The target is pyridoxamine 5'-phosphate oxidase from Actinomycetes.

Target sequence: MTLPETVRRLVGAPHFAIVSTSNSDGRPQSSVVFVKCEDDGTIVFSTLRGRRKTRDLVRDSRLSLLVVSRVTGHYAEVRGRVEITADPGKELPVVMYQLYMGGQEPPPEPDADRVVVRIFPEHVNLFPPAKVGQSA

Starting minibinder sequence: MTEEEFEKRAASMIAGIRFIRESVIAEIKTIESPEAKRRAAAGLALVLRVAINSLRHFLETGEFEGFDR

Here is the predicted structure of the unmutated complex.
């Protein structure tokens, strides 16, 4: 789907996000991530291959992403499916540090197995709701 | 996992929690509307609770989860 403009602006600002995945017993598991909205409307975050969220997503690629504005308290829930790709150059953490950490370089992680989780949005809830006809 | 690896992971999670806490304090101070301040505080408190729960779970079980930066 194409993200509404208001949702795109919310997800595209350096706000905190909570990702929720399904454990093997079907219970939700939540954790905090940095996110970036790509020009194509997908949303990415960096994580480690061994993290619980990553193992959950390999088993069940569905997730829910909650983004809460640090300024207004408005929020969006984005539900979608993911694709996971390797990041052997650890490039996405550098981008995230520029966006969220004032341009600091990420600490060295020589043994880290970094991946990019790419979210393809399927459904969106915005609070407060977007006005009809206001954004694409 | 090694004791060194455990300590590194715990320290990284604690740093993430500190970053969230500092961001919450700074942002709430700038909000003028009482309603918006309450909403932002509630949302940011939820984010902080999620990060702390991940740390607690790691310390108790070794479960490898947390704030990914």
């Amino acid at each position: 789907m194409t993200l509404p403009e208001t949702v795109r602006r919310l997800v595209g600002a350096p706000h905190f996000a909570i990702v929720s995945t399904s454990n093997s017993d079907g219970r939700p598991q939540s954790s905090v991530v940095f996110v970036k909205c790509e020009d194509d409307g997908t949303i990415v975050f960096s994580t480690l291959r061994g993290r619980r969220k990553t193992r959950d997503l390999v088993r069940d690629s569905r997730l829910s992403l909650l983004v809460v504005s640090r300024v207004t308290g408005h929020y969006a829930e984005v539900r979608g499916r993911v694709e996971i790709t390797a990041d052997p150059g650890k490039e996405l953490p550098v981008v995230m540090y520029q966006l969220y950490m004032g341009g600091q370089e990420p600490p060295p992680e020589p043994d880290a197995d970094r991946v990019v989780v790419r979210i393809f949005p399927e459904h969106v809830n915005l609070f407060p709701p977007a006005k009809v006809g206001q954004s694409a | 996992m090694t004791e060194e690896e455990f300590e590194k992971r715990a320290a990284s999670m604690i740093a993430g929690i500190r970053f969230i806490r500092e961001s919450v304090i700074a942002e709430i101070k700038t909000i003028e509307s009482p309603e918006a301040k309450r909403r932002a505080a509630a949302g940011l408190a939820l984010v902080l609770r999620v990060a702390i729960n991940s740390l607690r779970h790691f310390l108790e079980t070794g479960e490898f989860e947390g704030f990914d930066r």

All structures and binding effects described here are computed, and none has been measured.

## Variant 1: Val50Met

Val50, in the binder's second helix, rests against the target's Ile18, Ser30, Ser31 and Val32. Following Val50Met, the binder is predicted to bind far less tightly than the starting design. No reliable bound arrangement emerges, which suggests that these target strands accommodate a compact valine more readily than a long methionine.

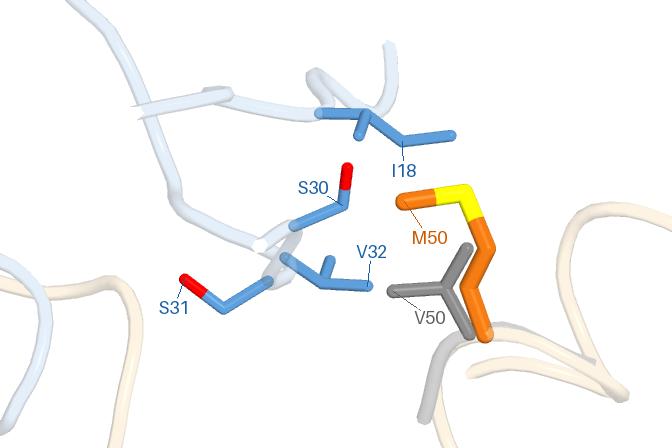
Val50Met laid onto the earlier design's pose, with the old side chain in gray, the new one in orange and target residues Ile18, Ser30, Ser31 and Val32 in blue. The close-ups each come from a single predicted structure, whose polar contacts are dashed; the text follows the consensus of the predictions, so the two can differ.

## Variant 2: Gly66Asn

Gly66 lies in the binder's C-terminal loop, where its backbone hydrogen-bonds to the target's Lys53. The Gly66Asn variant is expected to bind much worse, and its position on the target is uncertain. The loop may need glycine's conformational freedom, or may lack room for a side chain.

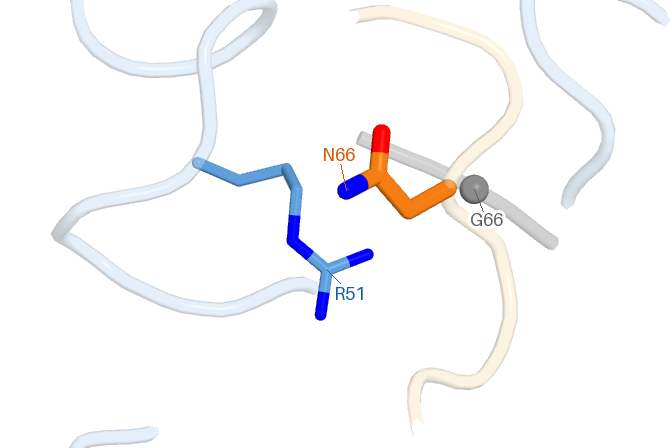
Gly66Asn beside the target's Arg51.

## Variant 3: Asp68Tyr

In the same loop, Asp68 forms salt bridges with the target's Arg51 and Lys53, hydrogen-bonds to Thr47, and pairs its backbone with those of Val32 and Phe34. Modelled binding after Asp68Tyr deteriorates sharply, leaving no well-defined complex. A neutral, bulky tyrosine cannot form the salt bridges and probably disturbs the backbone pairing too.

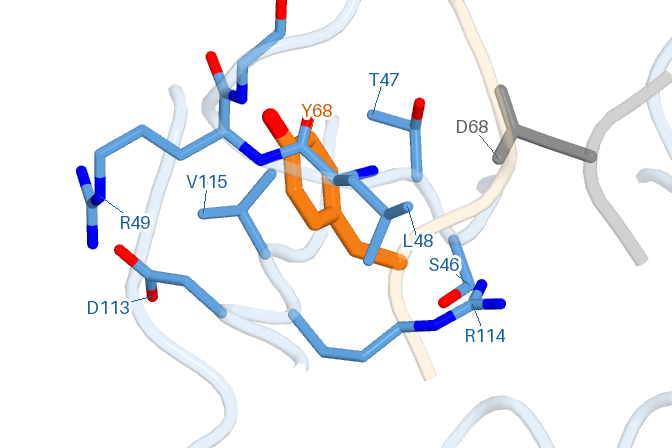
Asp68Tyr laid onto the earlier design's pose, near target residues including Ser46, Thr47, Leu48 and Arg114.

## Variant 4: Gly66Thr

This swap places threonine at binder Gly66, the backbone partner of the target's Lys53. Engineered into the starting design, Gly66Thr is predicted to loosen binding greatly. The binder cannot be placed with confidence, and the agreement with asparagine supports the inference that this loop favors having no side chain here.

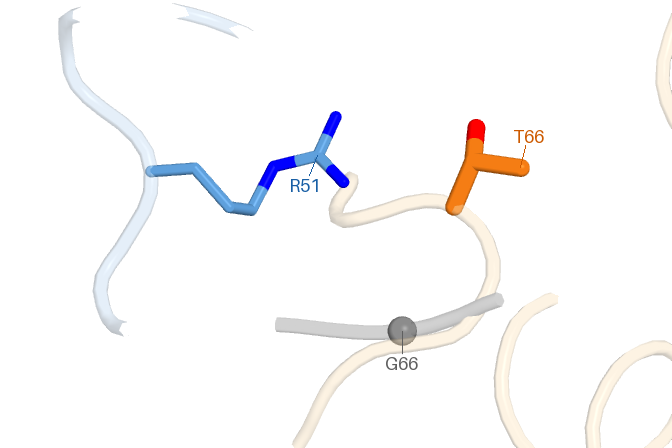
Gly66Thr beside the target's Arg51.

## Variant 5: Ile31Val

Ile31, in the loop between the binder's helices, only grazes the target's Arg70 and Val71. In silico, the affinity of Ile31Val is on par with that of the starting design, which remains the best design so far. Valine makes no lasting target contact, while binder Arg39 gains packing against the target's Thr72. The deleted methyl group apparently contributes little.

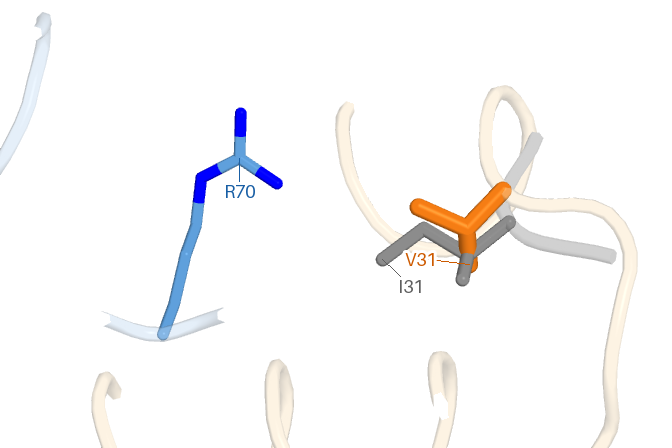
Ile31Val near the target's Arg70, with the old binder laid onto the new pose.

## Variant 6: Ala40Ser

Ala40, in the binder's second helix, makes marginal contact with the target's Gly73. The prediction for Ala40Ser is improved binding, and the swap is carried forward. Serine hydrogen-bonds to the backbone of the target's Arg70, although binder Arg69 loses a backbone hydrogen bond to the target's Arg114. The hydroxyl likely helps by giving the target loop a polar partner while adding little bulk.

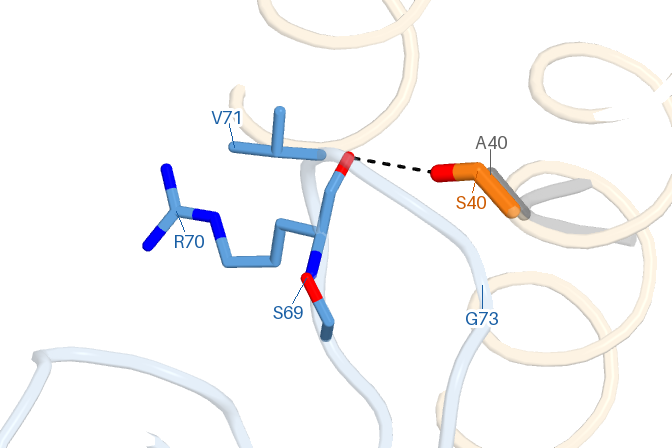
Ala40Ser with target residues Ser69, Arg70, Val71 and Gly73.

## Variant 7: Val47Tyr

Further along the second helix, Val47 nestles against the target's Phe16 and Val32. Following Val47Tyr, the binder is expected to bind far less tightly than the best design so far. No dependable pose results, plausibly because a phenol ring is too large for the hydrophobic space that valine fills.

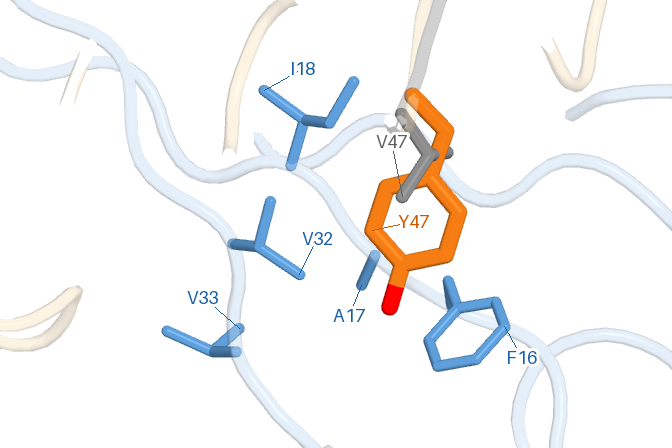
Val47Tyr laid onto the earlier design's pose, with target residues Phe16, Ala17, Ile18, Val32 and Val33.

## Variant 8: Phe67Ile

Phe67 reaches from the binder's C-terminal loop to the target's Phe16, Val32, Val33 and Phe34. The Phe67Ile variant is computed to bind much worse, and its bound geometry is unresolved. Since isoleucine is also hydrophobic, this patch seems to call for the reach and flat face of the ring.

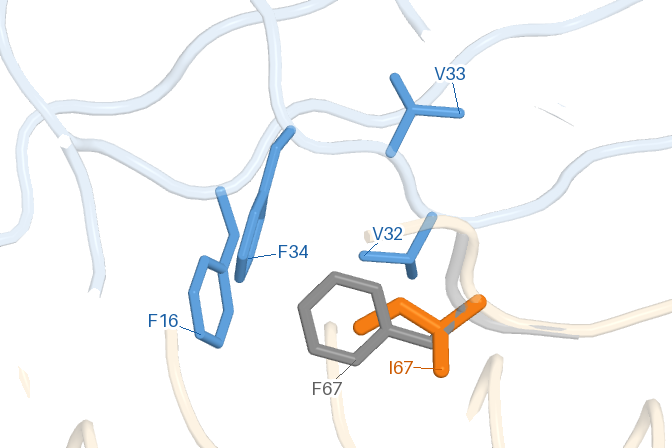
Phe67Ile with target residues Phe16, Val32, Val33 and Phe34.

## Variant 9: Arg69Leu

The binder's last residue, Arg69, lies against the target's Phe34 and Tyr97. Predicted binding after Arg69Leu deteriorates greatly, and the complex is too uncertain to assign contacts. Arginine can lay its long chain and charged end along aromatic rings, an interaction that a shorter, neutral leucine may be unable to replace.

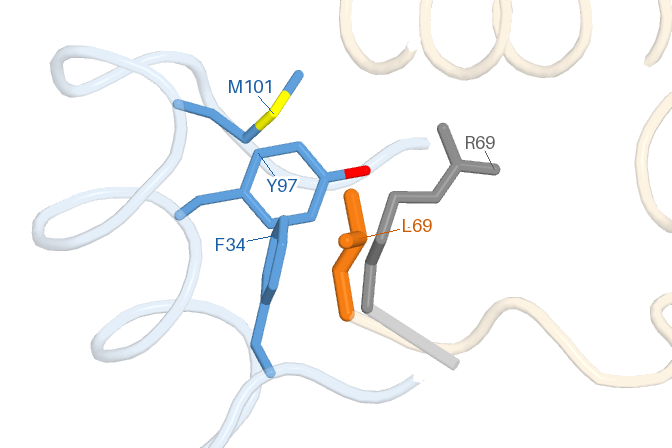
Arg69Leu with target residues Phe34, Tyr97 and Met101.

## Variant 10: Ser40Met

Binder Ser40 hydrogen-bonds to the backbone of the target's Arg70. Engineered into the best design so far, Ser40Met loosens modelled binding. Methionine trades that bond for packing against the target's Arg70 and Val71. Binder Glu27 also loses its salt bridge to target Arg70, and binder Phe64 leaves target Leu48 and Gly50. A small polar group appears to suit this site better than added hydrophobic surface.

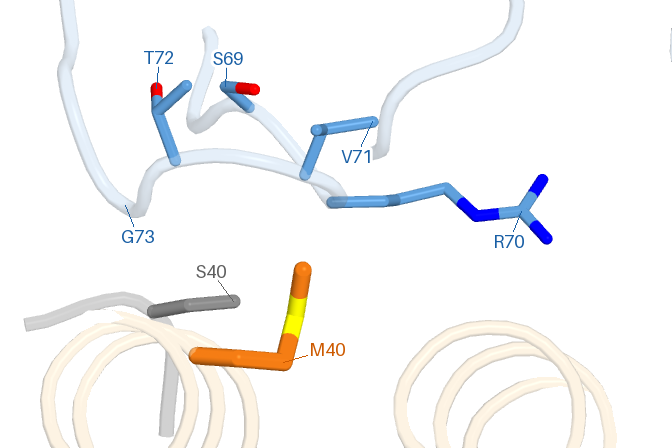
Ser40Met beside the target segment from Ser69 to Gly73.

## Variant 11: Arg9Glu

Arg9, in the binder's first helix, has no persistent contact with the target. In silico, the affinity of Arg9Glu improves over the best design so far, and the swap is kept alongside Ala40Ser. Glutamate forms a salt bridge with the target's Arg51, and binder Arg69 regains its backbone hydrogen bond to the target's Arg114. Reversing the charge probably turns repulsion from a basic patch into attraction.

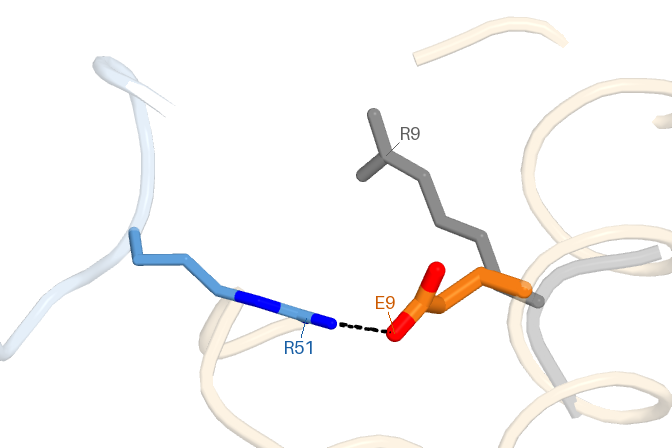
Arg9Glu with the target's Arg51.

## Variant 12: Val24Trp

Val24, also in the first helix, has no stable target partner. The prediction for Val24Trp is greatly improved binding, so it joins the two retained swaps. Tryptophan lies against the target's Phe16, Val68 and Arg70, and the backbone of binder Ser23 gains a hydrogen bond to that arginine.

The indole likely fills space that valine cannot reach. This appears to outweigh the accompanying losses: binder Ser23 and Leu44 no longer touch target Phe16, and binder Glu27 gives up its salt bridge to target Arg70.

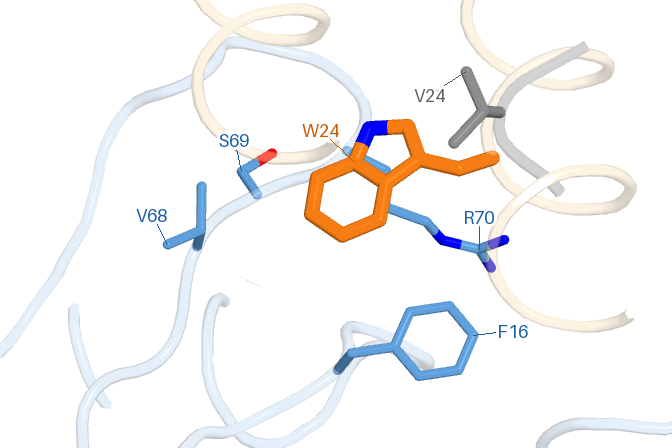
Val24Trp with target residues Phe16, Val68, Ser69 and Arg70.

## Variant 13: Arg69Met

Binder Arg69 now contacts the target's Phe34 and Tyr97 and bonds through its backbone to Arg114. Computed binding after Arg69Met deteriorates sharply. Methionine retains only Phe34, and binder Phe67 loses the target's Phe16 and Val33, although binder Asp68 gains a salt bridge to the target's Arg114. Together with leucine, this suggests that a hydrophobic chain cannot seat the loop as arginine does.

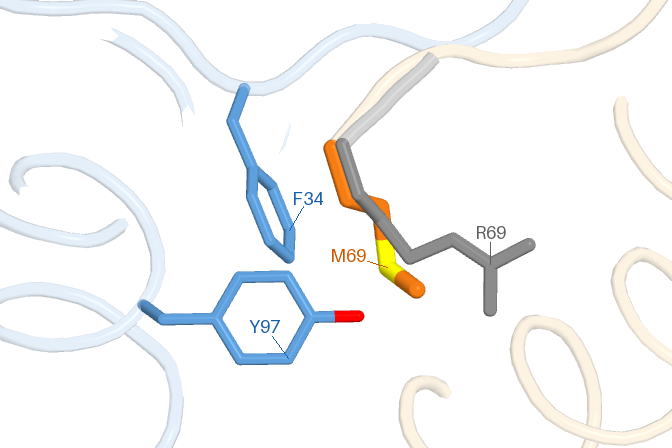
Arg69Met with target residues Phe34 and Tyr97.

## Variant 14: Gly43Tyr

Gly43, in the binder's second helix, just brushes the target's Val68. Introduced into the best design so far, Gly43Tyr is expected to loosen binding greatly. Tyrosine contacts the target's Phe16, Val68 and Arg70 and hydrogen-bonds to the Phe16 backbone, but binder Trp24 loses its hold on Phe16 and Val68. The two large side chains probably compete for the same space, so the new contacts come at the expense of better ones.

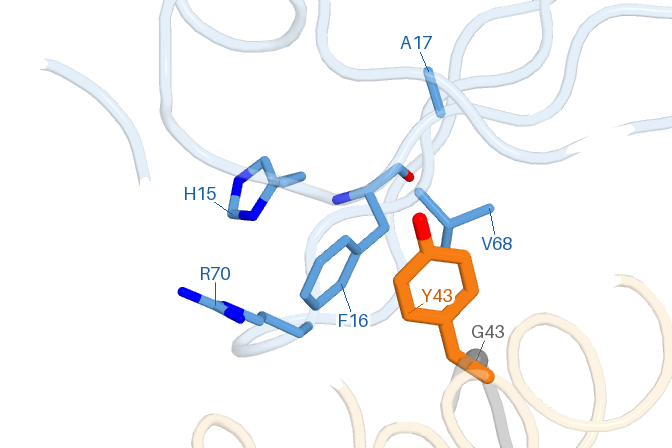
Gly43Tyr with target residues His15, Phe16, Ala17, Val68 and Arg70.

## Variant 15: Phe19Lys

From the binder's first helix, Phe19 meets the target's Phe16, Phe34 and Met101. Following Phe19Lys, the binder is predicted to bind far less tightly. Lysine keeps only the Met101 contact, and binder Gly66 loses its hydrogen bond to the target's Lys53. The likely cost is twofold: aromatic packing disappears, and a charge enters a nonpolar cluster.

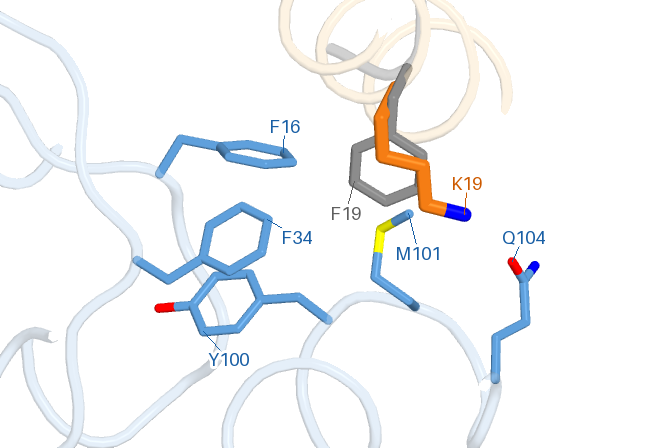
Phe19Lys with target residues Phe16, Phe34, Tyr100, Met101 and Gln104.

## Variant 16: Phe67Val

Binder Phe67 still covers the target's Phe16, Val32, Val33 and Phe34. The Phe67Val variant is expected to bind worse. Valine reaches only Val32, and the target's Arg114 exchanges its hydrogen bond with binder Arg69 for a salt bridge with binder Asp68. Like isoleucine, a branched aliphatic side chain seems unable to span the patch.

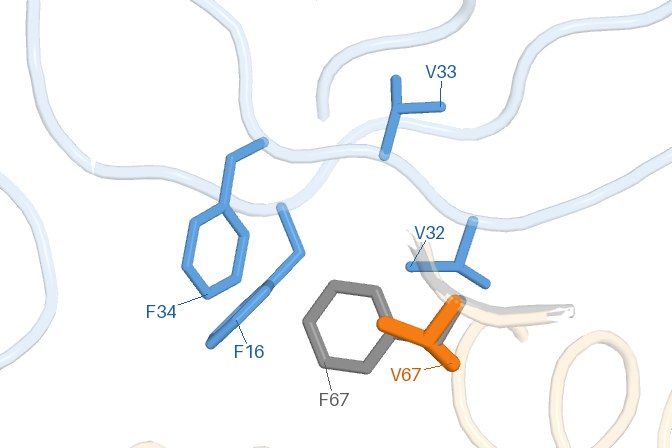
Phe67Val with target residues Phe16, Val32, Val33 and Phe34.

## Variant 17: Glu27Asp

Glu27, in the binder's first helix, leans on the target's Arg70 and Val71. Modelled binding after Glu27Asp remains comparable, and the swap is not retained. Aspartate loses Val71 but forms a salt bridge with Arg70, which binder Ser23 now hydrogen-bonds through its side chain instead of its backbone. These gains and losses may roughly cancel.

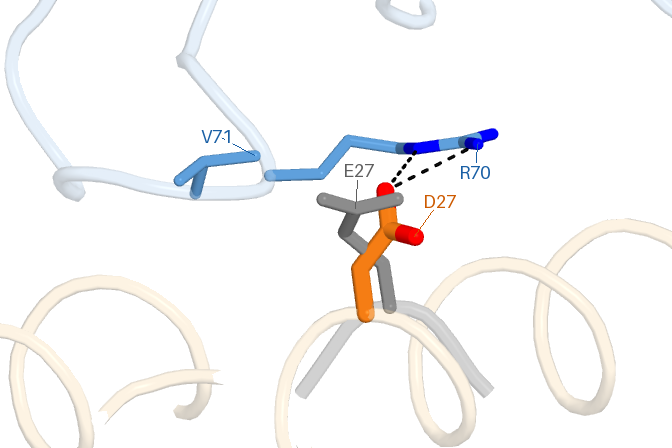
Glu27Asp with target residues Arg70 and Val71.

## Variant 18: Val50His

Binder Val50 sits on the target's Ile18, Ser30, Ser31 and Val32. Engineered into the best design so far, Val50His loosens predicted binding. Histidine touches only Ile18, and binder Arg39 loses its packing against the target's Gly73. As with methionine, the larger side chain probably fits poorly against the strands.

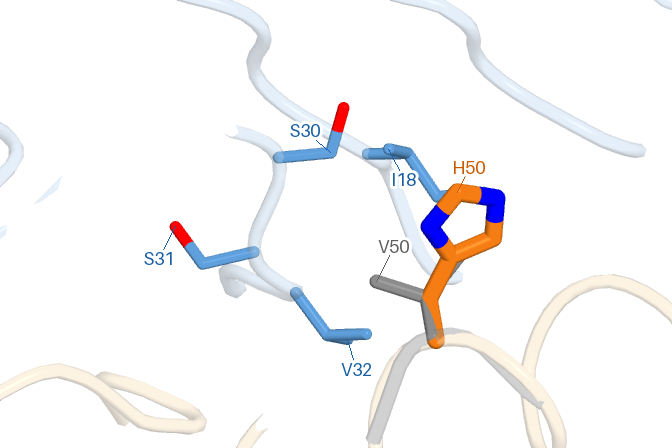
Val50His with target residues Ile18, Ser30, Ser31 and Val32.

## Variant 19: Asp68Trp

Binder Asp68 ties the C-terminal loop to the target's Val32, Phe34, Thr47, Arg51 and Lys53. In silico, the affinity of Asp68Trp declines relative to the best design so far. Tryptophan instead lies against the target's Phe16, Phe34 and Tyr97, while binder Glu9 loses its salt bridge to target Arg51 and binder Phe19 leaves target Phe34. Taken with tyrosine, the result suggests that an aromatic ring cannot make up for aspartate's polar network.

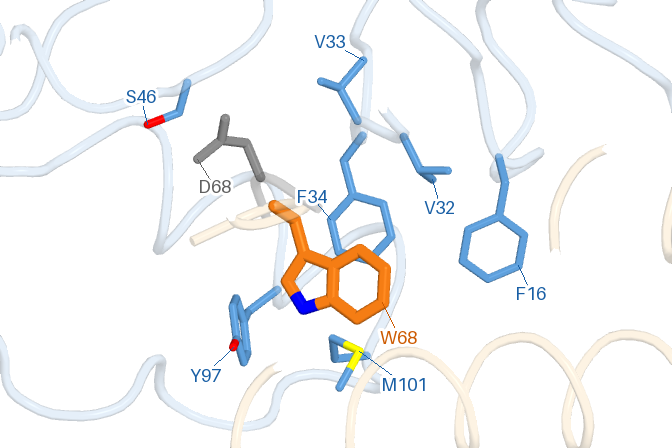
Asp68Trp with target residues including Phe16, Val32, Phe34 and Tyr97.

## The final design and the target's preferences

The best design overall is Arg9Glu+Val24Trp+Ala40Ser. It is predicted to bind far better than the starting design, and its interface is modelled with confidence.

Final sequence: MTEEEFEKEAASMIAGIRFIRESWIAEIKTIESPEAKRRSAAGLALVLRVAINSLRHFLETGEFEGFDR

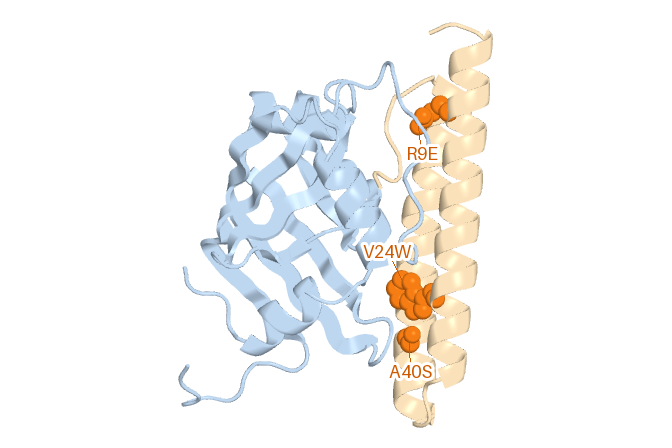
The whole final complex, with the target in pale blue, the binder in pale orange and the side chains that differ from the start as orange spheres.

The predictions favor a closely fitted hydrophobic center around the target's Phe16, Val32 and Phe34. On the binder, this means aromatic rings at positions 19, 24 and 67 and compact valines at 47 and 50. Bulk helps at position 24, where space seems available, but the larger residues tried at 40, 43, 47 and 50 are disfavored, as are lysine at 19 and smaller aliphatic residues at 67.

In the binder's C-terminal loop, the predictions favor glycine at 66, aspartate at 68 facing the target's Thr47, Arg51 and Lys53, and arginine at 69 against the target's Phe34 and Tyr97. They argue against adding a side chain at 66, an aromatic ring at 68 or a neutral hydrophobic chain at 69.

Around this center, they favor an acidic residue at binder position 9 to meet the target's Arg51, and a small hydrogen-bonding residue at 40 for the backbone of the target's Arg70. Binder positions 27 and 31 appear more permissive, at least toward the conservative swaps examined.